Designing an antibody against a nuclear transport factor 2 family protein

The target is a nuclear transport factor 2 family protein from Pseudomonadota. Its binding site combines a helical surface with neighboring strands and loops, and the binder is an antibody Fv with a heavy and a light chain.

Target sequence: MRGAAMTRSSGTVARSLAAELWRLFDAGRFRDALPLLSEDFEAHWPNTRERIRSREDFIALNENYPGAWRCTVRRIEEYTEGVVTVTEIGDGKTGFFAVSFFTVRAGRIAAAEEYFGENGPPPFDRSAWAERY

Starting design: VH: EVQLQESGPSLVKPSQTLSLTCSVTGDSVTRGYYSWIRKFPGNKLEYMGYIEQVGYTYYHPSLKSRISITRDTSKNQYYLQLNSVTTEDTATYYCASGLVGVWGAGTTVTVSS VL: DIVLTQSPATLSVTPGDSVSLSCRASQSVGILLHWYQQKSHESPRLLIKYATELASGIPSRFSGSGSGTDFTLSINSVETEDFGMYFCQQLMEFPQTFGGGTKLEIK

The predicted pose of the binder on its target:
């Protein structure tokens, strides 16, 4: 059980920034997230070999992404340089997970490196070894 | 837009537990983070703690031994429980959402015998 | 904890005056500082978010400036509805903290 009984002694600014970014994205309030990103922000998307050179482009790309998506944060984990989030993104029919490594400096998100995995059926019958859930 | 409404007793006796409810509309209590803030007589504000999207709670160090923040997803509510209150806990209590500072209307609680 | 020191504690002005309210942080908070207005018997009203951004629905006579440790809320041509309490909040470090407030009152 991971609900309200999980208490931490202190929270980091990195955790709060990532939580707020996903809250705003879930609400479709992409432009409101702009101040959370540093002026020299860049993002990398290794799945497609894409590099987003500015916070403005990152916001615009997400704002203009086709479809009506909801973002459900599944995990937030801190590390020395920032925070990693696991967020499920879906429209009620299809979805995917984003694993996002956010680097945080001076109270802003300075970089994102994000990995995507689509939801879907197993690629072949492997029920001899795995149960679906 | 997110709207927050506090409810609970206006009078609590010393040594009892203060229990407050925040009803959330316009957003899910699991899709953002939600906090409790109180304003003392004399206009001093104190950030008491919060619960984040994934369920972790964070409490002001001076309150950590007697505070609990919980939520109920089915009712879209979150709660403050403050144990062993004294007259120094007399304040207006606010629920609030996110970093942008969306606040509820507030509820005044007096701790008096 | 990050201490926010607001000055002056009280500012007495005539409607039409322009004023500046100060908030100083004991250590850098970057731009993670909000300004609120609170009138008697009301909840706090967000005026400025992230040091400089005017919140939705707030008149343009309000503005914010600063970053790091020194922040200013400016009101150009104070109106009668502007009297009340003003306070700053930092969000850089948990626990988040508030300044002691500035009371803006009619002279």
């Amino acid at each position: 059980m991971r609900g309200a009984a999980m208490t931490r002694s202190s929270g980091t600014v990195a955790r709060s920034l990532a939580a707020e970014l996903w809250r705003l994205f879930d609400a479709g309030r992409f432009r409101d997230a702009l101040p959370l990103l540093s002026e020299d922000f860049e993002a990398h998307w290794p799945n497609t070999r894409e590099r987003i050179r500015s916070r403005e482009d990152f916001i615009a790309l997400n704002e203009n992404y086709p479809g009506a998506w909801r973002c459900t944060v599944r995990r937030i984990e801190e590390y020395t340089e920032g925070v990693v989030t696991v967020t499920e993104i879906g429209d009620g029919k299809t979805g995917f997970f984003a694993v996002s490594f956010f680097t945080v400096r001076a109270g802003r998100i300075a970089a994102a490196e994000e990995y995507f995995g689509e939801n879907g059926p197993p690629p072949f019958d492997r029920s001899a070894w795995a149960e679906r859930y | 837009e997110v709207q927050l409404q506090e409810s609970g007793p206006s009078l609590v006796k010393p040594s009892q537990t203060l229990s407050l409810t925040c009803s959330v509309t316009g957003d899910s209590v699991t899709r953002g983070y939600y906090s409790w803030i109180r304003k003392f007589p004399g206009n001093k504000l104190e950030y008491m703690g919060y619960i984040e999207q994934v369920g972790y709670t964070y409490y002001h160090p001076s309150l950590k031994s007697r505070i609990s923040i919980t939520r109920d997803t089915s009712k879209n509510q979150y709660y403050l429980q403050l144990n062993s209150v004294t007259t120094e806990d007399t304040a207006t209590y606010y629920c609030a959402s996110g970093l942008v500072g969306v606040w509820g209307a507030g509820t005044t609680v007096t701790v008096s015998s | 904890d990050i201490v926010l020191t607001q000055s002056p504690a009280t500012l007495s002005v005539t409607p039409g005056d322009s004023v500046s309210l100060s908030c100083r942080a004991s250590q850098s908070v970057g731009i993670l500082l909000h300004w609120y207005q609170q009138k008697s018997h009301e909840s706090p009203r967000l005026l400025i978010k992230y040091a400089t951004e005017l919140a939705s629905g707030i008149p343009s006579r309000f503005s914010g400036s600063g970053s790091g440790t020194d922040f200013t809320l400016s009101i150009n041509s104070v109106e009668t509805e502007d009297f009340g309490m003003y306070f700053c909040q930092q969000l850089m470090e948990f626990p988040q903290t508030f300044g002691g407030g500035t009371k803006l009152e009619i002279k």

Numbering runs sequentially along each chain, without an antibody numbering scheme. The site centers on the target helix spanning V13 to A27, flanked by the N-terminal loop, the strand around R70 to I76, P35 and L36, and the turn near G107.

All structures and outcomes here are computed from models of the interface, and none is measured. Each candidate is compared with the incumbent, the best design so far, which is initially the starting design.

1. Problem: What does heavy G55F do in CDR-H2? Solution: Predicted affinity is far lower. The original glycine only grazes target M6, and with phenylalanine the complex cannot be modelled reliably. A large ring may not fit here, or the loop may need glycine's backbone freedom.

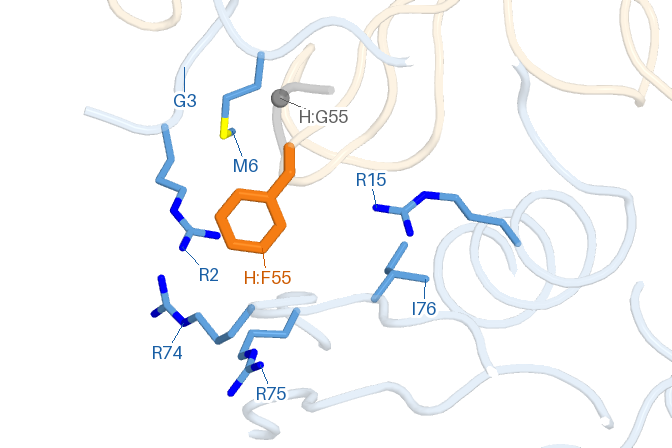
Heavy G55F is laid onto the earlier pose near target M6, R15 and R75, with the old side chain gray, the new one orange and target residues blue. Dashes in these pictures mark polar contacts in a single prediction; the text goes by what most predictions agree on, which may be fewer bonds.

2. Problem: How does heavy Q53Y, in the same loop, compare? Solution: It gives a far lower predicted affinity. The glutamine rests against target A19 and hydrogen-bonds to its backbone, whereas the tyrosine candidate has no trustworthy pose. A slim, flexible amide plausibly reaches that backbone in a way a rigid ring cannot.

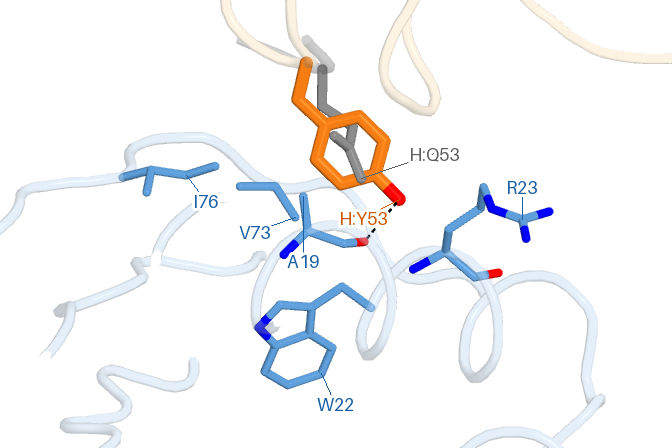
Heavy Q53Y is shown with target A19, W22, R23, V73 and I76.

3. Problem: What happens with heavy Y58T in CDR-H2? Solution: Predicted affinity is about the same, and the incumbent stays. Tyrosine lies along target R8, S10 and G11 and hydrogen-bonds to R15, while threonine merely brushes target T12. Neighboring heavy residues also lose contacts with target M6 and R15. The contacts do not explain why so much can go at so little cost.

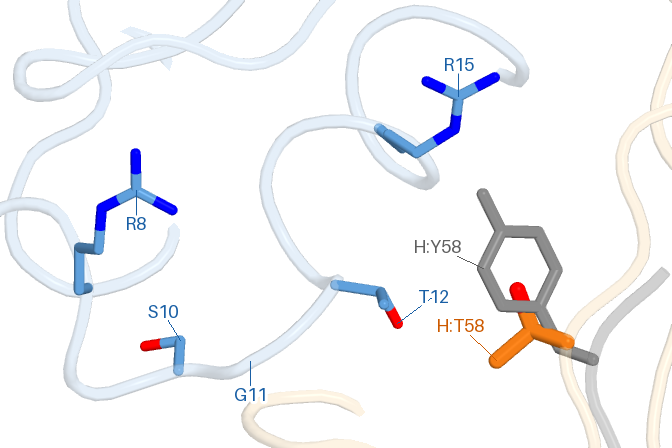
Heavy Y58T is shown with target R8, S10, G11, T12 and R15.

4. Problem: What is the effect of light L91M in CDR-L3? Solution: There is no real change in predicted affinity, so the mutation is not kept. Leucine and methionine both make only glancing contact with target V13. Exchanging similar hydrophobic side chains probably matters little this far from the target.

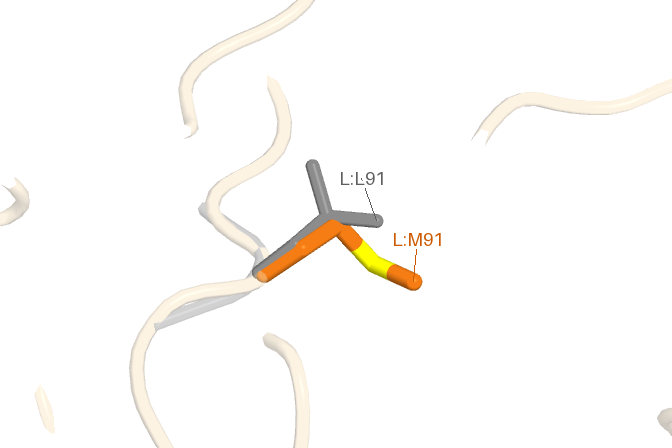
Light L91M is shown with no target residue close enough to be drawn.

5. Problem: How does heavy G55S fare? Solution: Predicted affinity is much lower. Glycine's faint contact with target M6 gives way to a complex with no dependable pose. Serine is small, so bulk alone seems a poor explanation for this position's sensitivity. Glycine can adopt backbone angles that other residues disfavor, and the loop may rely on that.

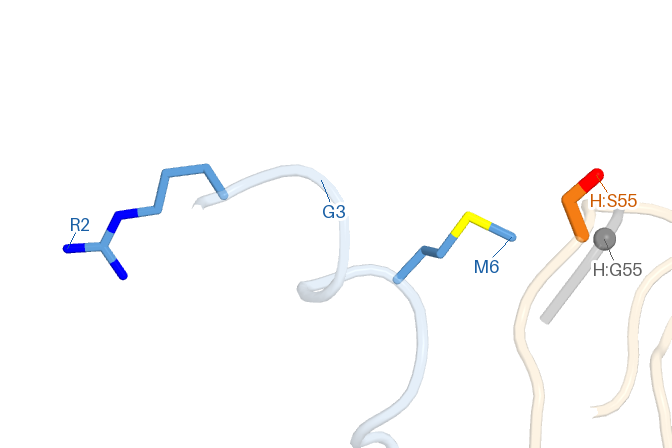
Heavy G55S is shown with target R2, G3 and M6.

6. Problem: And heavy G55N? Solution: This candidate's predicted affinity is also far lower. Asparagine does make new contacts, touching target A5 and hydrogen-bonding with the backbone at A4 and M6. However, heavy Q53 loses its bond to target A19 while gaining contact with V73, and heavy R31 and E52 lose packing against target R70 and R15, respectively. Replacing glycine seems to disturb the surrounding interface more than the new bonds can repay.

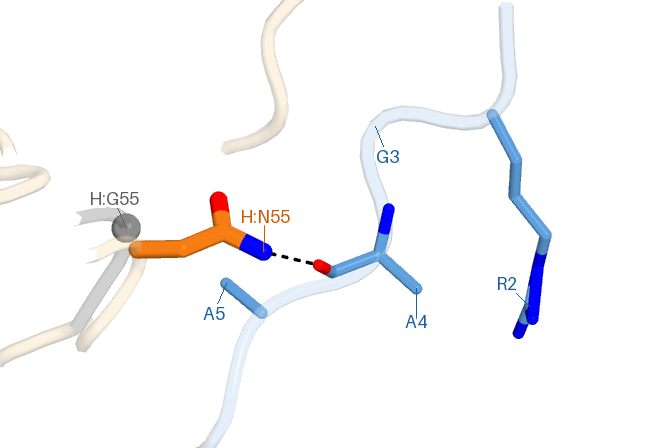
Heavy G55N is shown with target R2, G3, A4 and A5.

7. Problem: What comes of heavy R31D/G98H together with light F94T? Solution: Predicted affinity is far lower, and no reliable pose emerges. Heavy R31 had a salt bridge to target D26 and hydrogen bonds to T72 and the C71 backbone. Heavy G98 sat loosely by target E20 and R23, and light F94 by target S10 and G11. An aspartate facing target D26 could be repelled, but no mutation can be singled out.

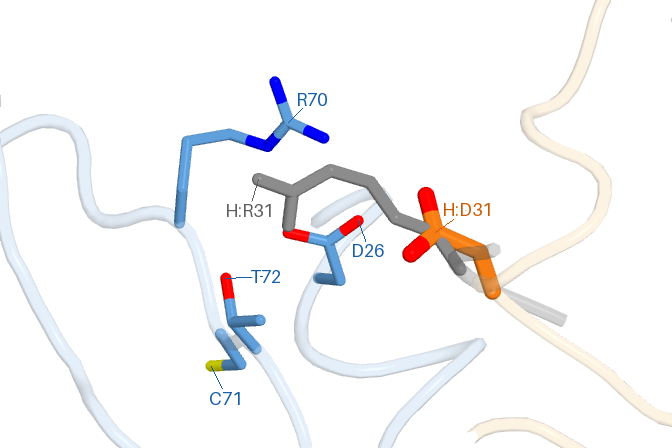
Heavy R31D is shown with target D26, R70, C71 and T72.

8. Problem: What does light Y50H do in CDR-L2? Solution: It leaves predicted affinity far lower. Tyrosine covers target P35 and L36, while the histidine candidate cannot be placed with confidence. Proline and leucine offer a nonpolar surface that a smaller, more polar ring probably covers less well.

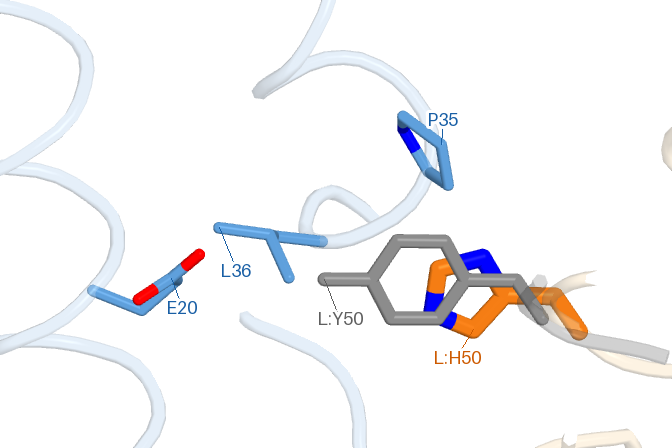
Light Y50H is laid onto the earlier pose beside target E20, P35 and L36.

9. Problem: How does the nearby light E53D compare? Solution: Predicted affinity is essentially unchanged, and the incumbent remains. Glutamate leans on target P35, which the shorter aspartate only just reaches. The charge is preserved, and the lost packing appears to be of little value.

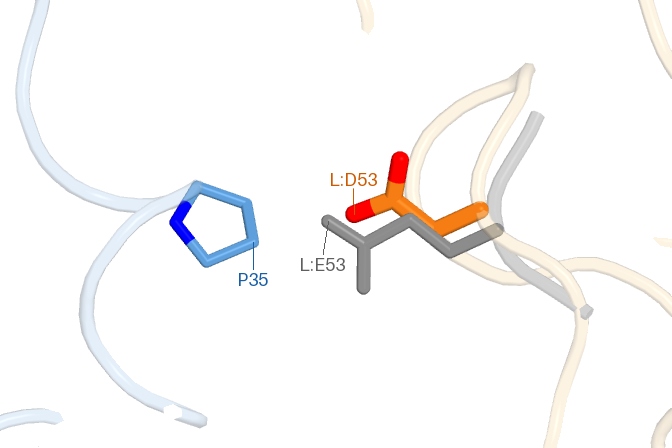
Light E53D is shown with target P35.

10. Problem: What follows from heavy Y56S in CDR-H2? Solution: The candidate is about level with the incumbent in predicted affinity and is not adopted. Tyrosine hydrogen-bonds to target R2 and R8 and lies against M6, R8 and R15, whereas serine keeps only a slight touch on R15. As with heavy Y58T, this hints that contacts with the target's possibly mobile N-terminal stretch contribute little.

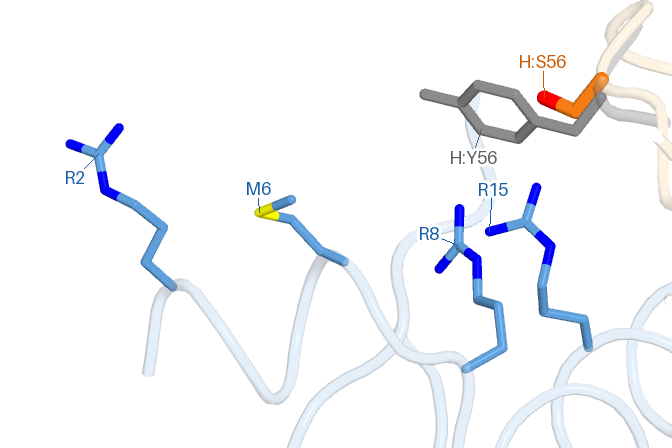
Heavy Y56S is shown with target R2, M6, R8 and R15.

11. Problem: What is the result of heavy R31W/Y33M/Y59A? Solution: Predicted affinity is far lower, with no credible pose. In the incumbent, heavy R31 pairs with target D26, heavy Y33 meets target A19, and heavy Y59 meets target T7. Tryptophan cannot form the salt bridge, and the other mutations each remove a ring. Heavy R31 is again replaced in company, so its share of the loss is uncertain.

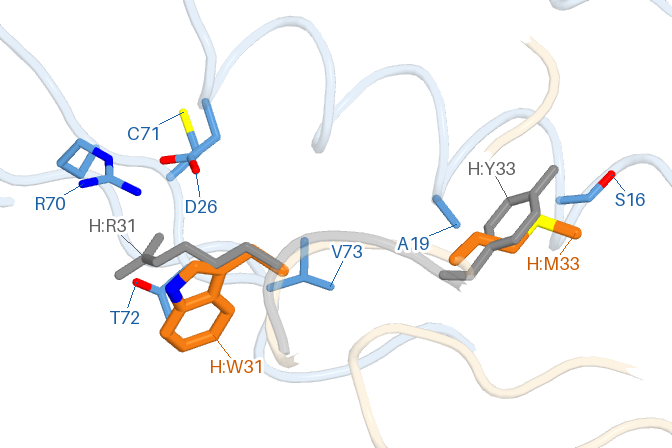
Heavy R31W/Y33M is shown with target S16, A19, D26, R70 and T72.

12. Problem: What happens with heavy L99F in CDR-H3? Solution: Predicted affinity is higher, and this candidate becomes the incumbent. Phenylalanine keeps leucine's contacts with target S16, L17 and E20, including the backbone hydrogen bond to E20, and also reaches L36. The larger ring probably fills the space by the two target leucines better. Elsewhere, heavy D27 gains a salt bridge to target R70, and light M92 loses contact with target V13.

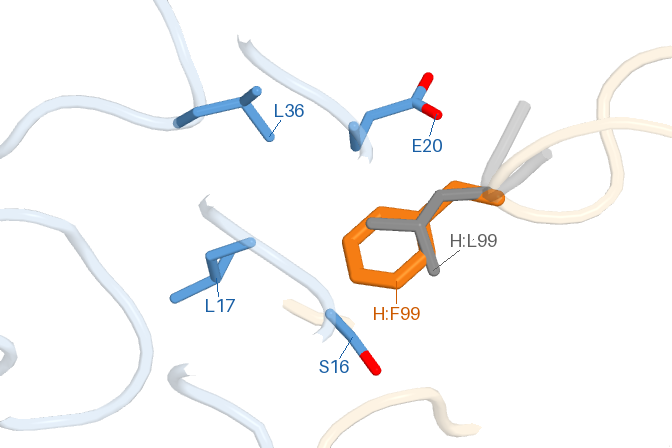
Heavy L99F is shown with target S16, L17, E20 and L36.

13. Problem: What does light F94Y do in CDR-L3? Solution: It yields a higher predicted affinity and joins heavy L99F in the incumbent. Phenylalanine only skims target G11, but tyrosine settles against T12, V13 and S16 and hydrogen-bonds to S16. The added hydroxyl likely anchors the ring on the helix. Meanwhile, heavy Y33 shifts from target A19 to S16, heavy Q53 gains target V73, and heavy Y56 loses its contact with target M6 and its bond to R8.

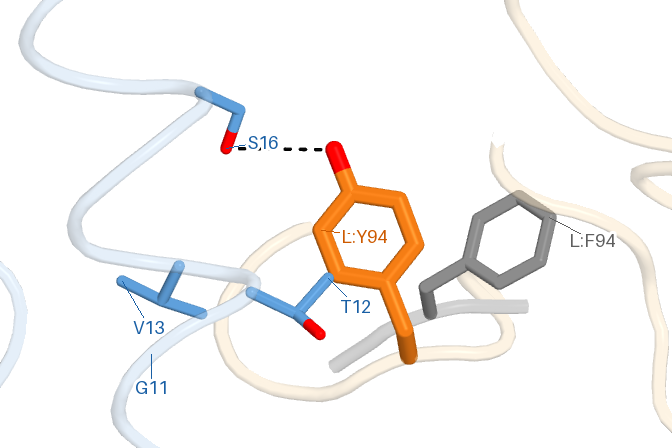
Light F94Y is shown with target G11, T12, V13 and S16.

14. Problem: How does heavy E52D fare in CDR-H2? Solution: Predicted affinity holds about steady, so glutamate stays. Both acids form a salt bridge with target R15, which suggests that either length can serve. A few packing contacts shift, including light Y94 trading target V13 for G11, with no clear net effect.

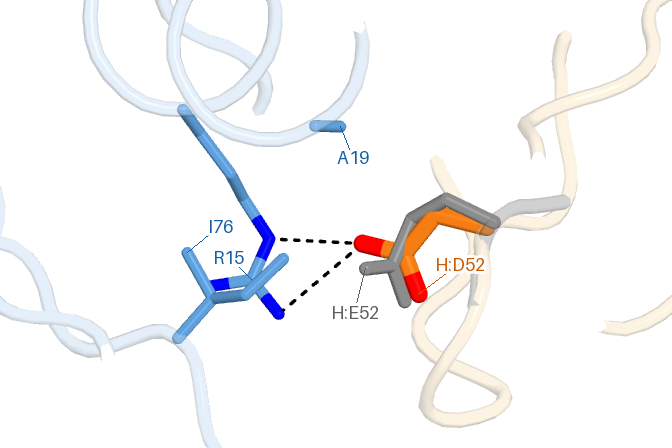
Heavy E52D is shown with target R15, A19 and I76.

15. Problem: What about heavy F99G with light I31N/E93R? Solution: Predicted affinity is much lower, and the pose is too uncertain to read. Glycine removes the ring that met target S16, L17, E20 and L36. Asparagine replaces a hydrophobic contact with target R108, and arginine reverses a charge lying loosely by target S9 and V13. Losing the ring is a plausible cause, though it is not tested alone.

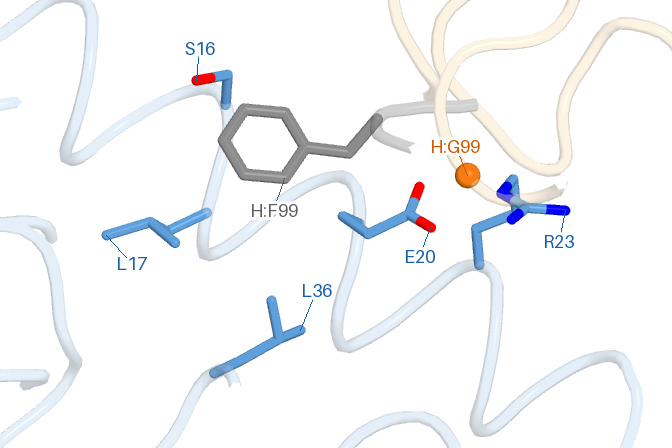
Heavy F99G is laid onto the earlier pose near target S16, L17, E20 and L36.

16. Problem: What is the effect of heavy E52D with light I31V/Y94F? Solution: Far lower predicted affinity results. Heavy D52 keeps the salt bridge to target R15, but light V31 scarcely reaches target R108, and light F94 gives up the packing on target T12, V13 and S16 and the bond to S16. Heavy E52D was neutral alone, which points toward the light mutations. Undoing the tyrosine gain probably contributes, and the shorter valine may add to the loss.

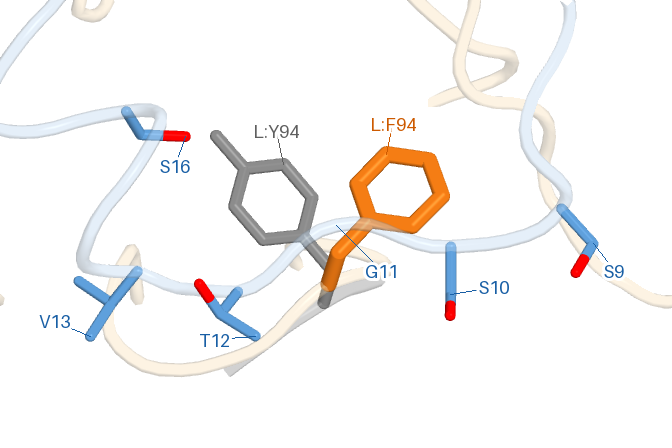
Light Y94F is shown with target S9, G11, T12, V13 and S16.

17. Problem: How does heavy Y33F/V54T/V100Q compare? Solution: Predicted affinity is higher, and all three mutations enter the incumbent. Heavy F33 retains the contact with target S16, while heavy T54 keeps target V73 and exchanges R74 for R75 and I76. In CDR-H3, valine hardly met target E20 and R23, but the longer, polar glutamine lies against R23 and hydrogen-bonds to it. Heavy D27 also gains a salt bridge to target R23 and leaves the like-charged D26. Heavy R31 gains packing against target R23 and A27, losing that against R70 and its bond to C71. Better engagement of target R23 may explain the gain, but no single mutation can be credited.

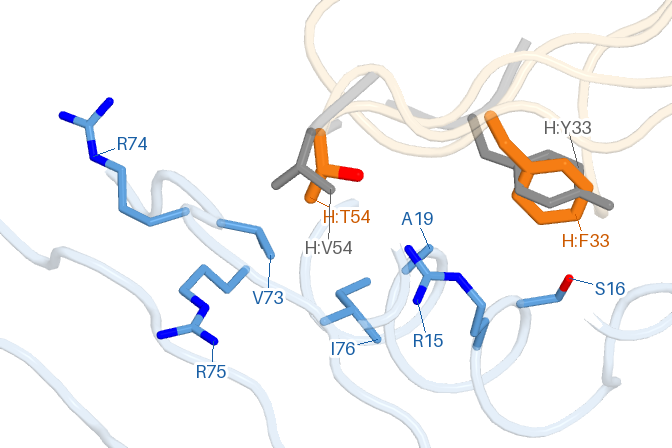
Heavy V54T/Y33F is shown with target R15, S16, V73, R75 and I76.

Candidate 17 is the best design overall, carrying heavy Y33F/V54T/L99F/V100Q and light F94Y. Its predicted affinity is far higher than the starting design's, and its interface is modelled with confidence.

Final design: VH: EVQLQESGPSLVKPSQTLSLTCSVTGDSVTRGFYSWIRKFPGNKLEYMGYIEQTGYTYYHPSLKSRISITRDTSKNQYYLQLNSVTTEDTATYYCASGFQGVWGAGTTVTVSS VL: DIVLTQSPATLSVTPGDSVSLSCRASQSVGILLHWYQQKSHESPRLLIKYATELASGIPSRFSGSGSGTDFTLSINSVETEDFGMYFCQQLMEYPQTFGGGTKLEIK

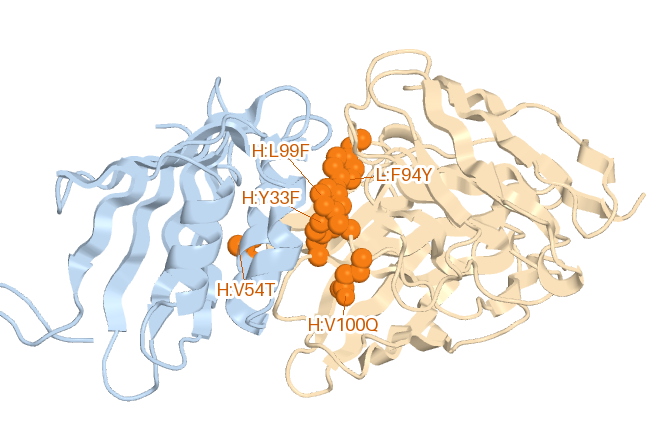
The final complex is shown with the target pale blue, the binder pale orange and the side chains that differ from the start as orange spheres.

So what does this target want? The predictions favor aromatic rings on its central helix: phenylalanine at heavy 99 against target S16, L17 and E20, and tyrosine at light 94, hydrogen-bonding to target S16. They also favor tyrosine at light 50 over target P35 and L36, glutamine at heavy 53 by the target A19 backbone, and glycine at heavy 55.

Around that core, the models pair target R15 with either acid at heavy 52, target D26 with heavy R31, and target R23 with heavy D27 and Q100. The evidence for heavy R31, F33, T54 and Q100, and for light I31 against target R108, comes only from combined mutations. Heavy 56 and 58 and light 53 and 91 each tolerate the one substitution tried.

The predictions argue against replacing heavy G55, putting tyrosine at heavy 53 or histidine at light 50, stripping the rings from the helix, and trading contacts on that helix for bonds to the target's N-terminal tail.